Side-chain preferences of an antibody Fv modelled against a Runella polymerase beta domain protein

The target was the DNA polymerase beta domain region of a protein from Runella. Its binding site lay mainly on two helical segments, flanked by polar and acidic loops.

Target sequence: MSHRAIPSELKSLLADLKKGLLELYGERLHQVILFGSYARGEQREESDVDVLVVLNDDSVRGMSEINTLVNLSDALYWKYNKTVSAKAASLSRFNLKLPLYQNVREDGIPV

Starting Fv sequence: VH: QVQLVQSGAEVKKPGSSVKVSCKASGYNFTFSPISWVRQAPGQGLEYLGIIVVIFDFDNYNEKFKGRVTITADKSTSTAYMELSSLRSEDTAVYYCARFPTGDSGSPENRAVWGQGTMVTVSS VL: DVVMTQSPLSLPVTLGQPASISCRSSQSLVHSNGNKFLYWFQQRPGQSPRRLIYKGSNRDSGVPDRFSGSGSGTDFTLKISRVEAEDVGVYYCMQEIQGPPTFGQGTKLEIK

In silico complex, binder last:
């Protein structure tokens, strides 16, 4: 994980995002990780806010989880005028040796 | 199925207020914003405002700011729009609606309009 | 506010023929991530509006494939490849790039 702090401009947005994820998933929520340009300090004003949602489930239920996360992203867009690109993964899948998850483990910031 | 069901028609005098309800079903009310739009007789659509229930966030078209209040009740899955200081030009059909941007093949991402509530303002 | 201008405002069409409705905005509706915050609605006589197109070109579920949306920047088009009697009504574009969302004036489609 990165040693970088949460960007100050994202603190309220990420707090609301985590509130929404906790209400949606409860005990299923393992970890929320900011990654991408915001996590590396390379963002532009219009950059997407890339977030990985790690769930305790053995497997992630396909389109249902994706569509639910889009609704939360829509709600955040209205309040913050920022696009959140959220992806879900099971903990076991997150631990796989895949390029996306390796990059998140290296550069990501825990939310 | 996803539905938005509105309260019935109202006849109001100038200077009074009206409160229209919008009961949601078939999706997670807390996460999906509810918008309010009106249409005067023979006219086009005009946006009033929105509520984002999970974040307790409401926002309004500046034209109506100060006269419109949008609220929600999670326990009944119902949104409300109240318009005060009514004038004859406020005579319109008032709609609640939701416009999610996810894949509309999934029921929770279907766009839906309420049936509309006619509000008539006359002396 | 973002001004949305539709043309034509009245569109008489012969059954089975194509129809095209234009929508212009006072500023770009394309977000830096490529998403187009432009939507099309249909309102049949005496009914609530119905969404046809979201994000510029995506057909809503249950919308016939004779409807298509295209365009980018400030210019967007709704096309109906073969007009049917049930297509009579008023068509509105709407933007969501900047609050408040705003609508075009509407285009009344009639069978001549």
């Amino acid at each position: 994980m990165s040693h970088r702090a949460i960007p100050s401009e994202l603190k309220s947005l990420l707090a609301d995002l985590k509130k929404g994820l906790l209400e949606l998933y409860g005990e299923r929520l393992h970890q929320v990780i900011l990654f991408g340009s915001y996590a590396r300090g390379e963002q532009r004003e219009e950059s997407d806010v890339d977030v990985l949602v790690v769930l305790n489930d053995d497997s992630v239920r396909g389109m249902s989880e994706i569509n639910t996360l889009v609704n939360l992203s829509d709600a955040l867009y209205w309040k913050y005028n920022k696009t959140v690109s959220a992806k879900a993964a099971s903990l076991s899948r997150f631990n796989l040796k895949l390029p996306l998850y390796q990059n998140v483990r290296e550069d990501g910031i825990p939310v | 199925q996803v539905q938005l069901v509105q309260s019935g028609a109202e006849v109001k005098k100038p200077g009074s207020s009206v409160k229209v309800s919008c009961k949601a079903s078939g999706y997670n009310f807390t996460f999906s914003p509810i918008s309010w739009v009106r249409q005067a007789p023979g006219q086009g659509l005009e946006y009033l405002g929105i509520i984002v229930v999970i974040f307790d966030f409401d926002n309004y078209n500046e034209k109506f700011k100060g006269r419109v209040t949008i609220t929600a009740d999670k326990s009944t899955s119902t949104a409300y729009m109240e318009l005060s200081s009514l004038r004859s030009e406020d005579t319109a059909v008032y709609y609640c609606a939701r416009f999610p941007t996810g894949d509309s093949g999934s029921p929770e991402n279907r766009a839906v309009w309420g049936q509309g509530t006619m509000v008539t303002v006359s002396s | 506010d973002v001004v949305m201008t539709q043309s034509p405002l009245s569109l008489p069409v012969t059954l089975g023929q194509p129809a095209s409705i234009s929508c212009r905005s006072s500023q770009s509706l394309v977000h830096s991530n490529g998403n187009k915050f432009l939507y099309w609605f249909q309102q049949r006589p005496g009914q609530s509006p119905r969404r046809l197109i979201y994000k510029g070109s995506n057909r809503d579920s249950g919308v016939p494939d004779r409807f298509s949306g295209s365009g980018s920047g400030t210019d967007f088009t709704l096309k109906i490849s073969r007009v049917e009697a049930e297509d009579v009504g008023v068509y509105y574009c709407m933007q969501e790039i900047q609050g408040p969302p705003t609508f075009g004036q509407g285009t009344k489609l009639e069978i001549k």

All structures and effects on binding were computed, not measured. Binder residues carry the prefix H: (heavy chain) or L: (light chain), and unprefixed residues belong to the target. Numbering is sequential along each chain. Each variant was compared with its parent sequence, the best design at that point.

1. The substitution H:P33Y replaced a CDR-H1 proline that rested against W78. The prediction placed this variant above the starting sequence, and it became the parent. The tyrosine kept the W78 contact and both packed against and hydrogen-bonded to D74, while L:E96 gained a backbone hydrogen bond to Y77. A hydroxyl-bearing ring probably suited these neighbouring aromatic and acidic residues.

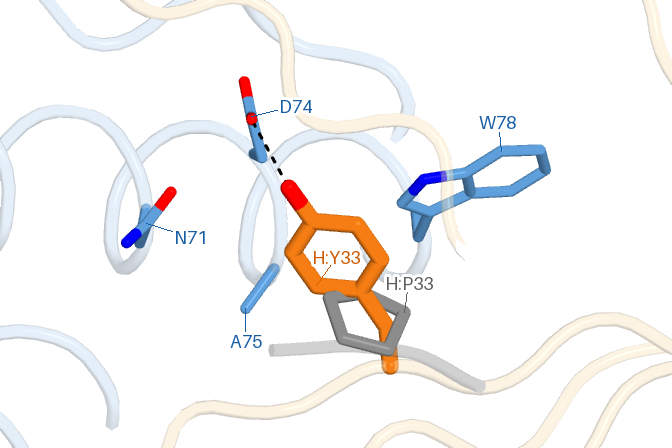
H:P33Y beside N71, D74, A75 and W78, with the old side chain in gray, the new one in orange and target residues in blue. Dashes in these pictures mark polar contacts in a single prediction; a bond that most other predictions lack is treated as absent in the text.

2. In CDR-H2, H:F55L altered a phenylalanine lying against D16, A75, L76 and K79. The predicted complex was looser than that of the parent sequence, which was kept. Leucine reached the same residues, so the contacts alone did not explain the loss; it may have filled the space less well than a flat ring.

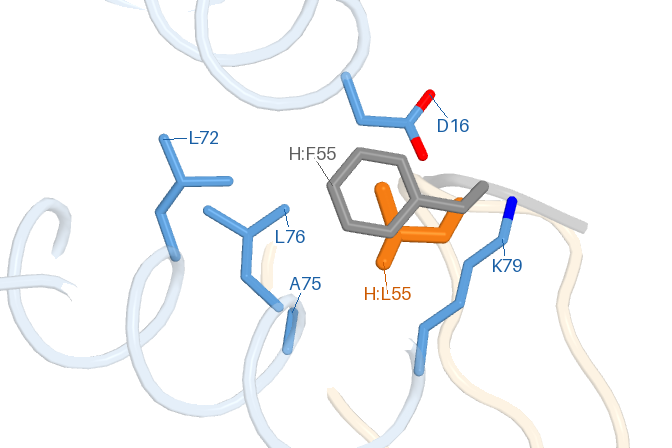
H:F55L among D16, L72, A75, L76 and K79.

3. H:F57Q exchanged a CDR-H2 ring that packed against K79 for a polar amide. As modelled, it greatly impaired binding and was dropped. Glutamine made no lasting contact with the target, suggesting that the hydrocarbon portion of the lysine needed a broad nonpolar partner.

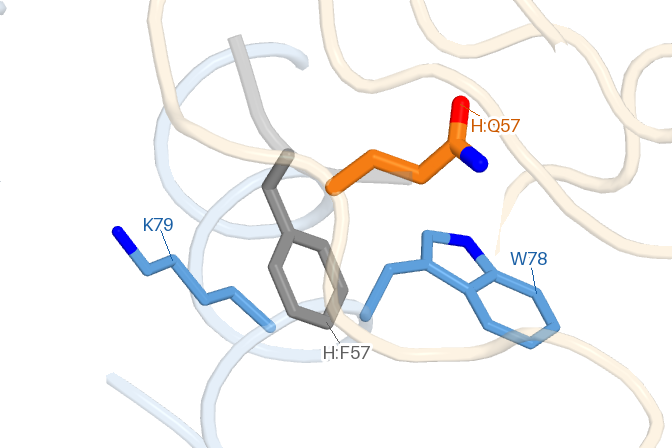
H:F57Q beside W78 and K79.

4. H:Y33D removed the tyrosine that bonded to D74 and lay against W78. With aspartate, the binder was predicted to bind less tightly, so tyrosine stayed. The short side chain only grazed D74, A75 and W78, and the L:E96 bond to Y77 disappeared. Lost packing and a negative charge near D74 were plausible causes.

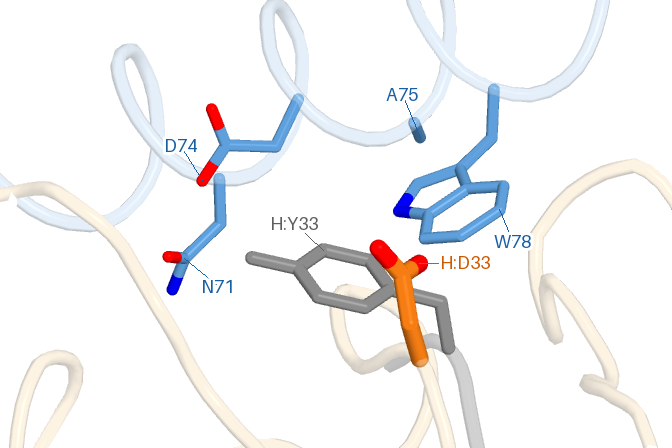
H:Y33D near N71, D74, A75 and W78.

5. This variant combined H:F57Y, at the ring against K79, with L:H31D, at a CDR-L1 histidine against E46. Following these substitutions, the complex showed improved predicted binding, and both were carried forward. Tyrosine preserved the K79 packing, whereas aspartate scarcely reached E46. Elsewhere, H:Y33 gained contact with N71 and L:S32 lost its bond to the E46 backbone. The contacts offered no clear explanation, and neither substitution could be credited alone.

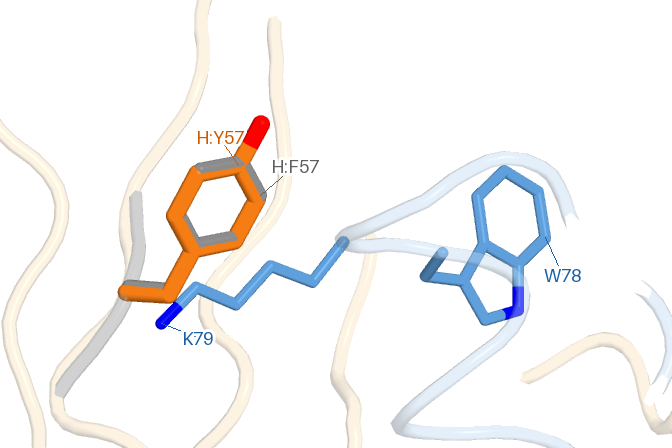
H:F57Y beside W78 and K79.

6. L:G99L added a side chain at a CDR-L3 glycine that had no stable target contact. The calculation put it far below the parent sequence, and it was discarded. The Fv sat differently, with leucine against G62 and M63 and its backbone bonded to that of R61. Glycine may have allowed a loop shape or close approach that leucine could not.

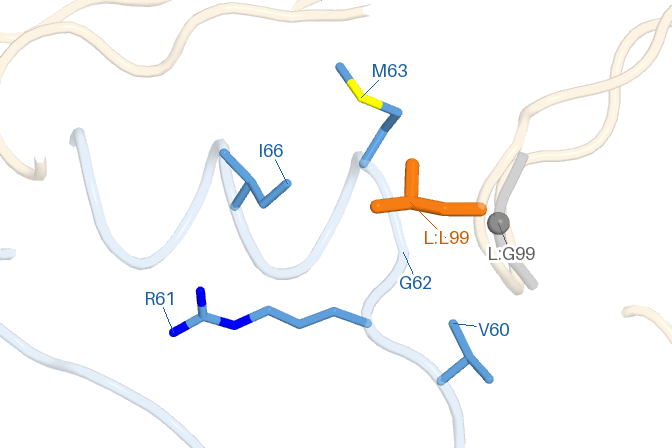
L:G99L near R61, G62 and M63, with parent and variant superimposed.

7. H:I54Y was paired with L:S32R. The CDR-H2 isoleucine had touched E23 and bonded through its backbone to K19, while the CDR-L1 serine had rested on E46. The complex was expected to be far looser, and neither substitution was kept. No reliable binding geometry emerged. Either larger side chain might have crowded the interface.

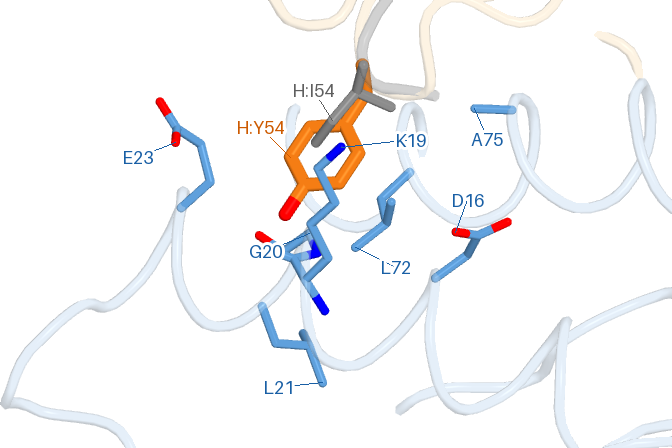
H:I54Y near K19, G20 and E23, with parent and variant superimposed.

8. H:F55E put a carboxylate where the ring had contacted D16, L72, A75, L76 and K79. Modelled binding was severely impaired, and the parent stood. The Fv adopted another orientation, in which glutamate formed a salt bridge with R61 and a backbone hydrogen bond to K87. A negative charge was probably poorly tolerated in the original, largely nonpolar patch beside D16.

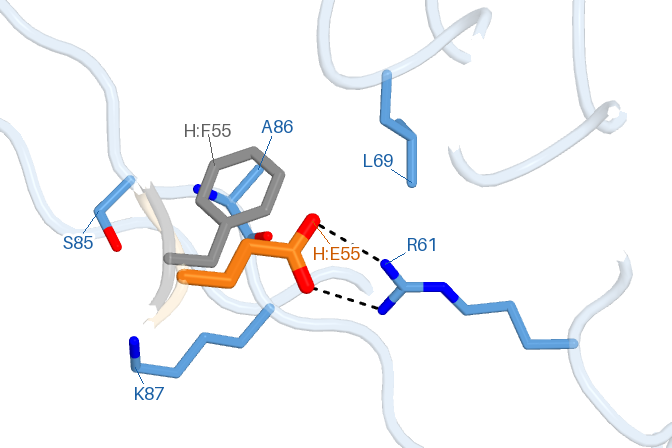
H:F55E near R61 and K87, with parent and variant superimposed.

9. H:F55Y added a hydroxyl to the same ring, while H:P100T replaced a CDR-H3 proline in marginal contact with D74. With both, the binder was predicted to bind far less tightly, and the pair was set aside. The Fv could not be placed with confidence. A buried hydroxyl or a less rigid loop could have been responsible.

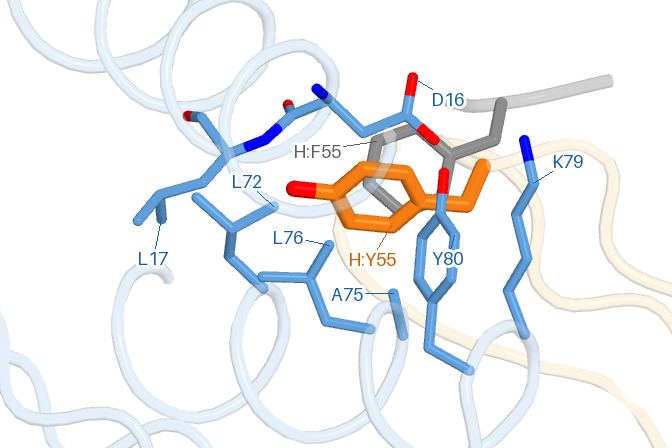
H:F55Y near D16, L72, A75, L76 and K79, with parent and variant superimposed.

10. H:Y33T shortened the residue that engaged N71, D74 and W78, and H:F99L changed a CDR-H3 ring that brushed W78. Following these substitutions, computed binding was weaker, and neither was retained. Threonine hardly reached W78, and leucine had no persistent target contact. The bonds from H:R98 to N71 and L:E96 to Y77 were also lost. Removal of the tyrosine may have contributed, as with H:Y33D, although this variant did not isolate it.

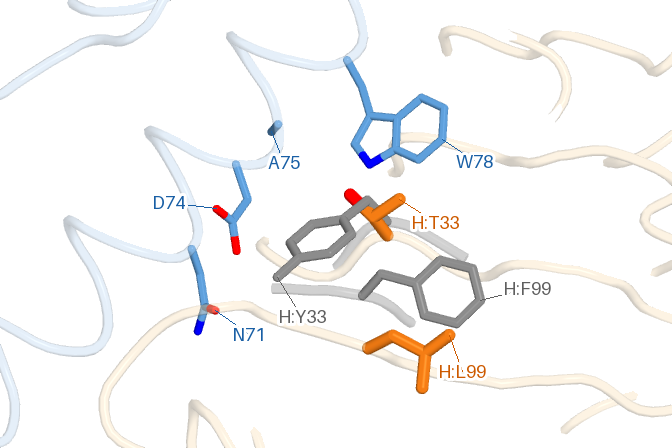
H:Y33T and H:F99L beside N71, D74, A75 and W78.

11. H:F55N replaced the ring on the patch around A75 and L76, and L:I97T altered a CDR-L3 residue lightly touching Y77 and N81. The prediction ranked this variant far below the parent sequence, which remained in place. In a different binding arrangement, asparagine met S85 and K87 and bonded to the A86 backbone, while threonine grazed G62. Loss of the hydrophobic ring was a plausible cause, though L:I97T may have shared in the effect.

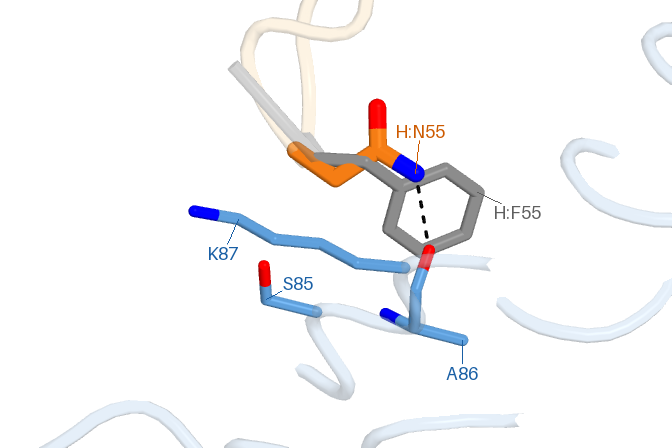
H:F55N near S85, A86 and K87, with parent and variant superimposed.

12. H:F55W enlarged the ring seated among D16, L72, A75, L76 and K79. The modelled complex was much looser, so phenylalanine was retained. The Fv shifted, leaving tryptophan against L69 and A86 and hydrogen-bonded to S73. Aromatic character was apparently insufficient, and the indole was probably too large for the original space.

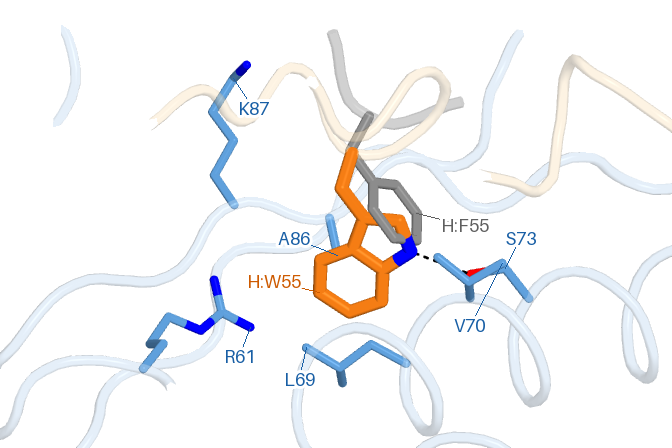
H:F55W near L69, S73 and A86, with parent and variant superimposed.

13. H:I54W changed the isoleucine contacting K19 and E23, and H:G102S changed a CDR-H3 glycine that skimmed V70 and D74. As modelled, the pair greatly impaired binding and was not adopted. The placement of the Fv was too uncertain to assign contacts. Crowding at H:54 would fit both this variant and the one bearing H:I54Y, but each carried a second substitution.

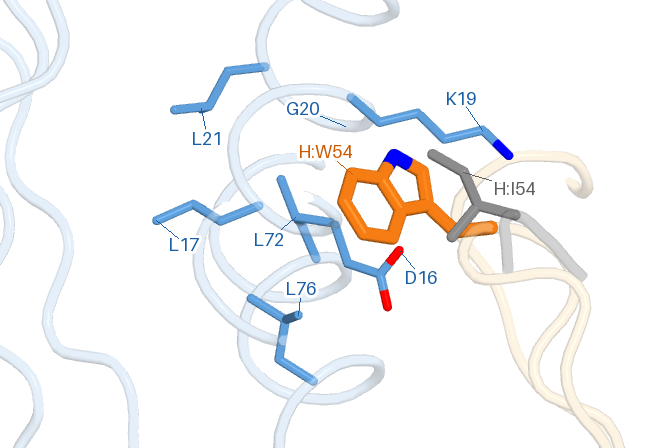
H:I54W near K19, G20 and L72, with parent and variant superimposed.

14. H:I50W in CDR-H2 and L:E96L in CDR-L3 altered two residues that packed against W78, the latter also bonding through its backbone to Y77. With these substitutions, the binder was predicted to bind more tightly, and it became the parent sequence. Those contacts persisted, and H:W50 added a hydrogen bond to the W78 backbone. H:V52 and H:F99 also closed on W78, and H:Y33 reached A75, although H:F55 lost L72. A fuller nonpolar enclosure of W78 probably helped, but the individual contributions were unresolved.

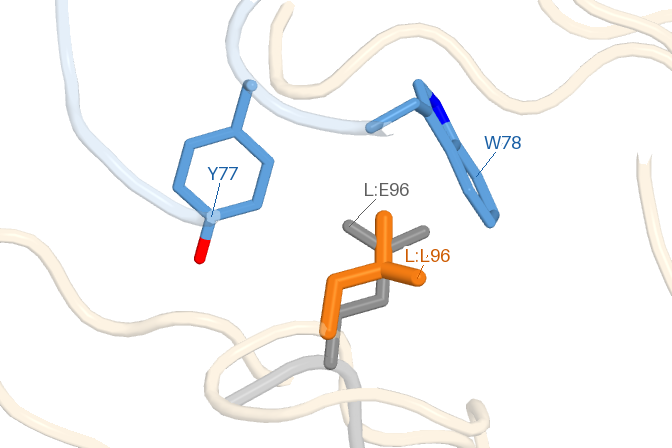
L:E96L beside Y77 and W78.

15. In CDR-L1, L:D31E lengthened an aspartate near the similarly charged D48, and L:S32D replaced a serine that touched and hydrogen-bonded to E46. Following these substitutions, predicted binding was about the same, and the parent was kept. L:E31 packed against E46 but remained near D48. L:D32 formed a salt bridge with R44 and kept a backbone bond to E46, while bringing its charge close to that glutamate. Attraction and repulsion may have roughly cancelled.

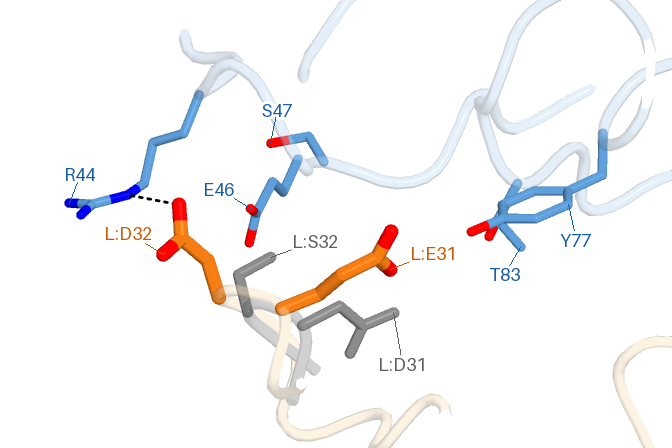
L:D31E and L:S32D near R44, E46 and S47.

16. H:F99I replaced the CDR-H3 phenylalanine that now lay against W78 and bonded to it through the backbone. The calculation placed it roughly level with the parent sequence, which was retained. Isoleucine lost the packing but kept the hydrogen bond, suggesting that this ring added little around an already well-covered W78.

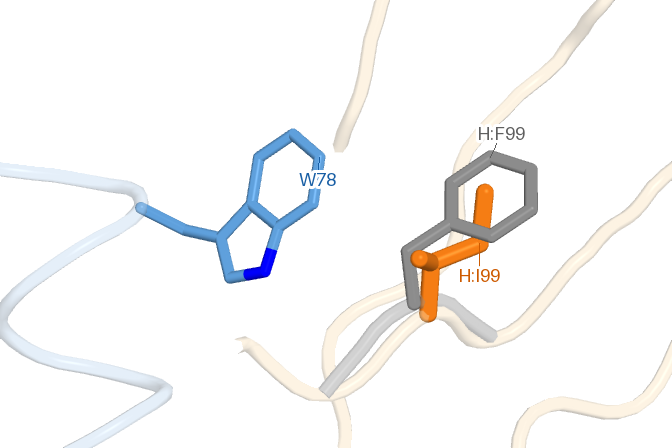
H:F99I beside W78.

The best design overall was variant 14, which carried H:P33Y, H:I50W, H:F57Y, L:H31D and L:E96L. It was predicted to bind far better than the starting Fv, and its interface was modelled with confidence.

Final Fv sequence: VH: QVQLVQSGAEVKKPGSSVKVSCKASGYNFTFSYISWVRQAPGQGLEYLGWIVVIFDYDNYNEKFKGRVTITADKSTSTAYMELSSLRSEDTAVYYCARFPTGDSGSPENRAVWGQGTMVTVSS VL: DVVMTQSPLSLPVTLGQPASISCRSSQSLVDSNGNKFLYWFQQRPGQSPRRLIYKGSNRDSGVPDRFSGSGSGTDFTLKISRVEAEDVGVYYCMQLIQGPPTFGQGTKLEIK

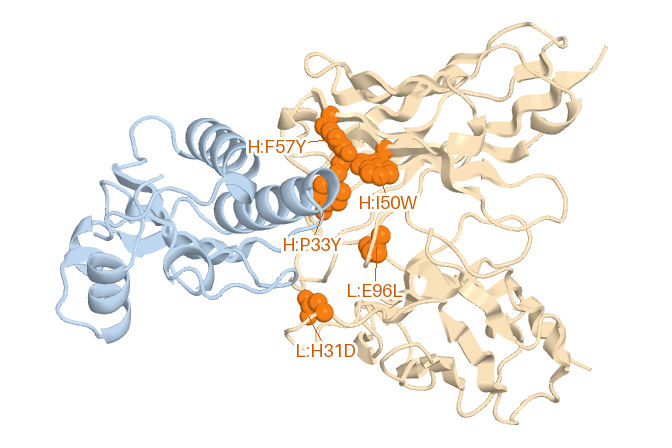
The whole final complex, with the target in pale blue, the binder in pale orange and side chains differing from the start as orange spheres.

Taken together, the predictions favoured aromatic side chains of suitable size against the target's helices. Tyrosine was preferred at H:33, where it covered W78 while hydrogen-bonding to N71 and D74. Phenylalanine was preferred at H:55, against A75 and L76, and a ring at H:57, against K79. Around W78, tryptophan at H:50 and leucine at L:96 were favoured as a pair, whereas H:99 tolerated isoleucine. The interface also included H:F31 against L24 and L72, H:T101 bonded to D74, and H:S106 and H:N109 bonded to N67, although these positions were never varied.

The predictions disfavoured short polar residues at H:33, glutamine at H:57, and every replacement tried at H:55, where leucine cost the least. They also favoured keeping glycine at L:99 and, less certainly, avoiding large rings at H:54. Additional negative charge in CDR-L1, facing the acidic loop around E46 and D48, brought no benefit that could be separated from other changes.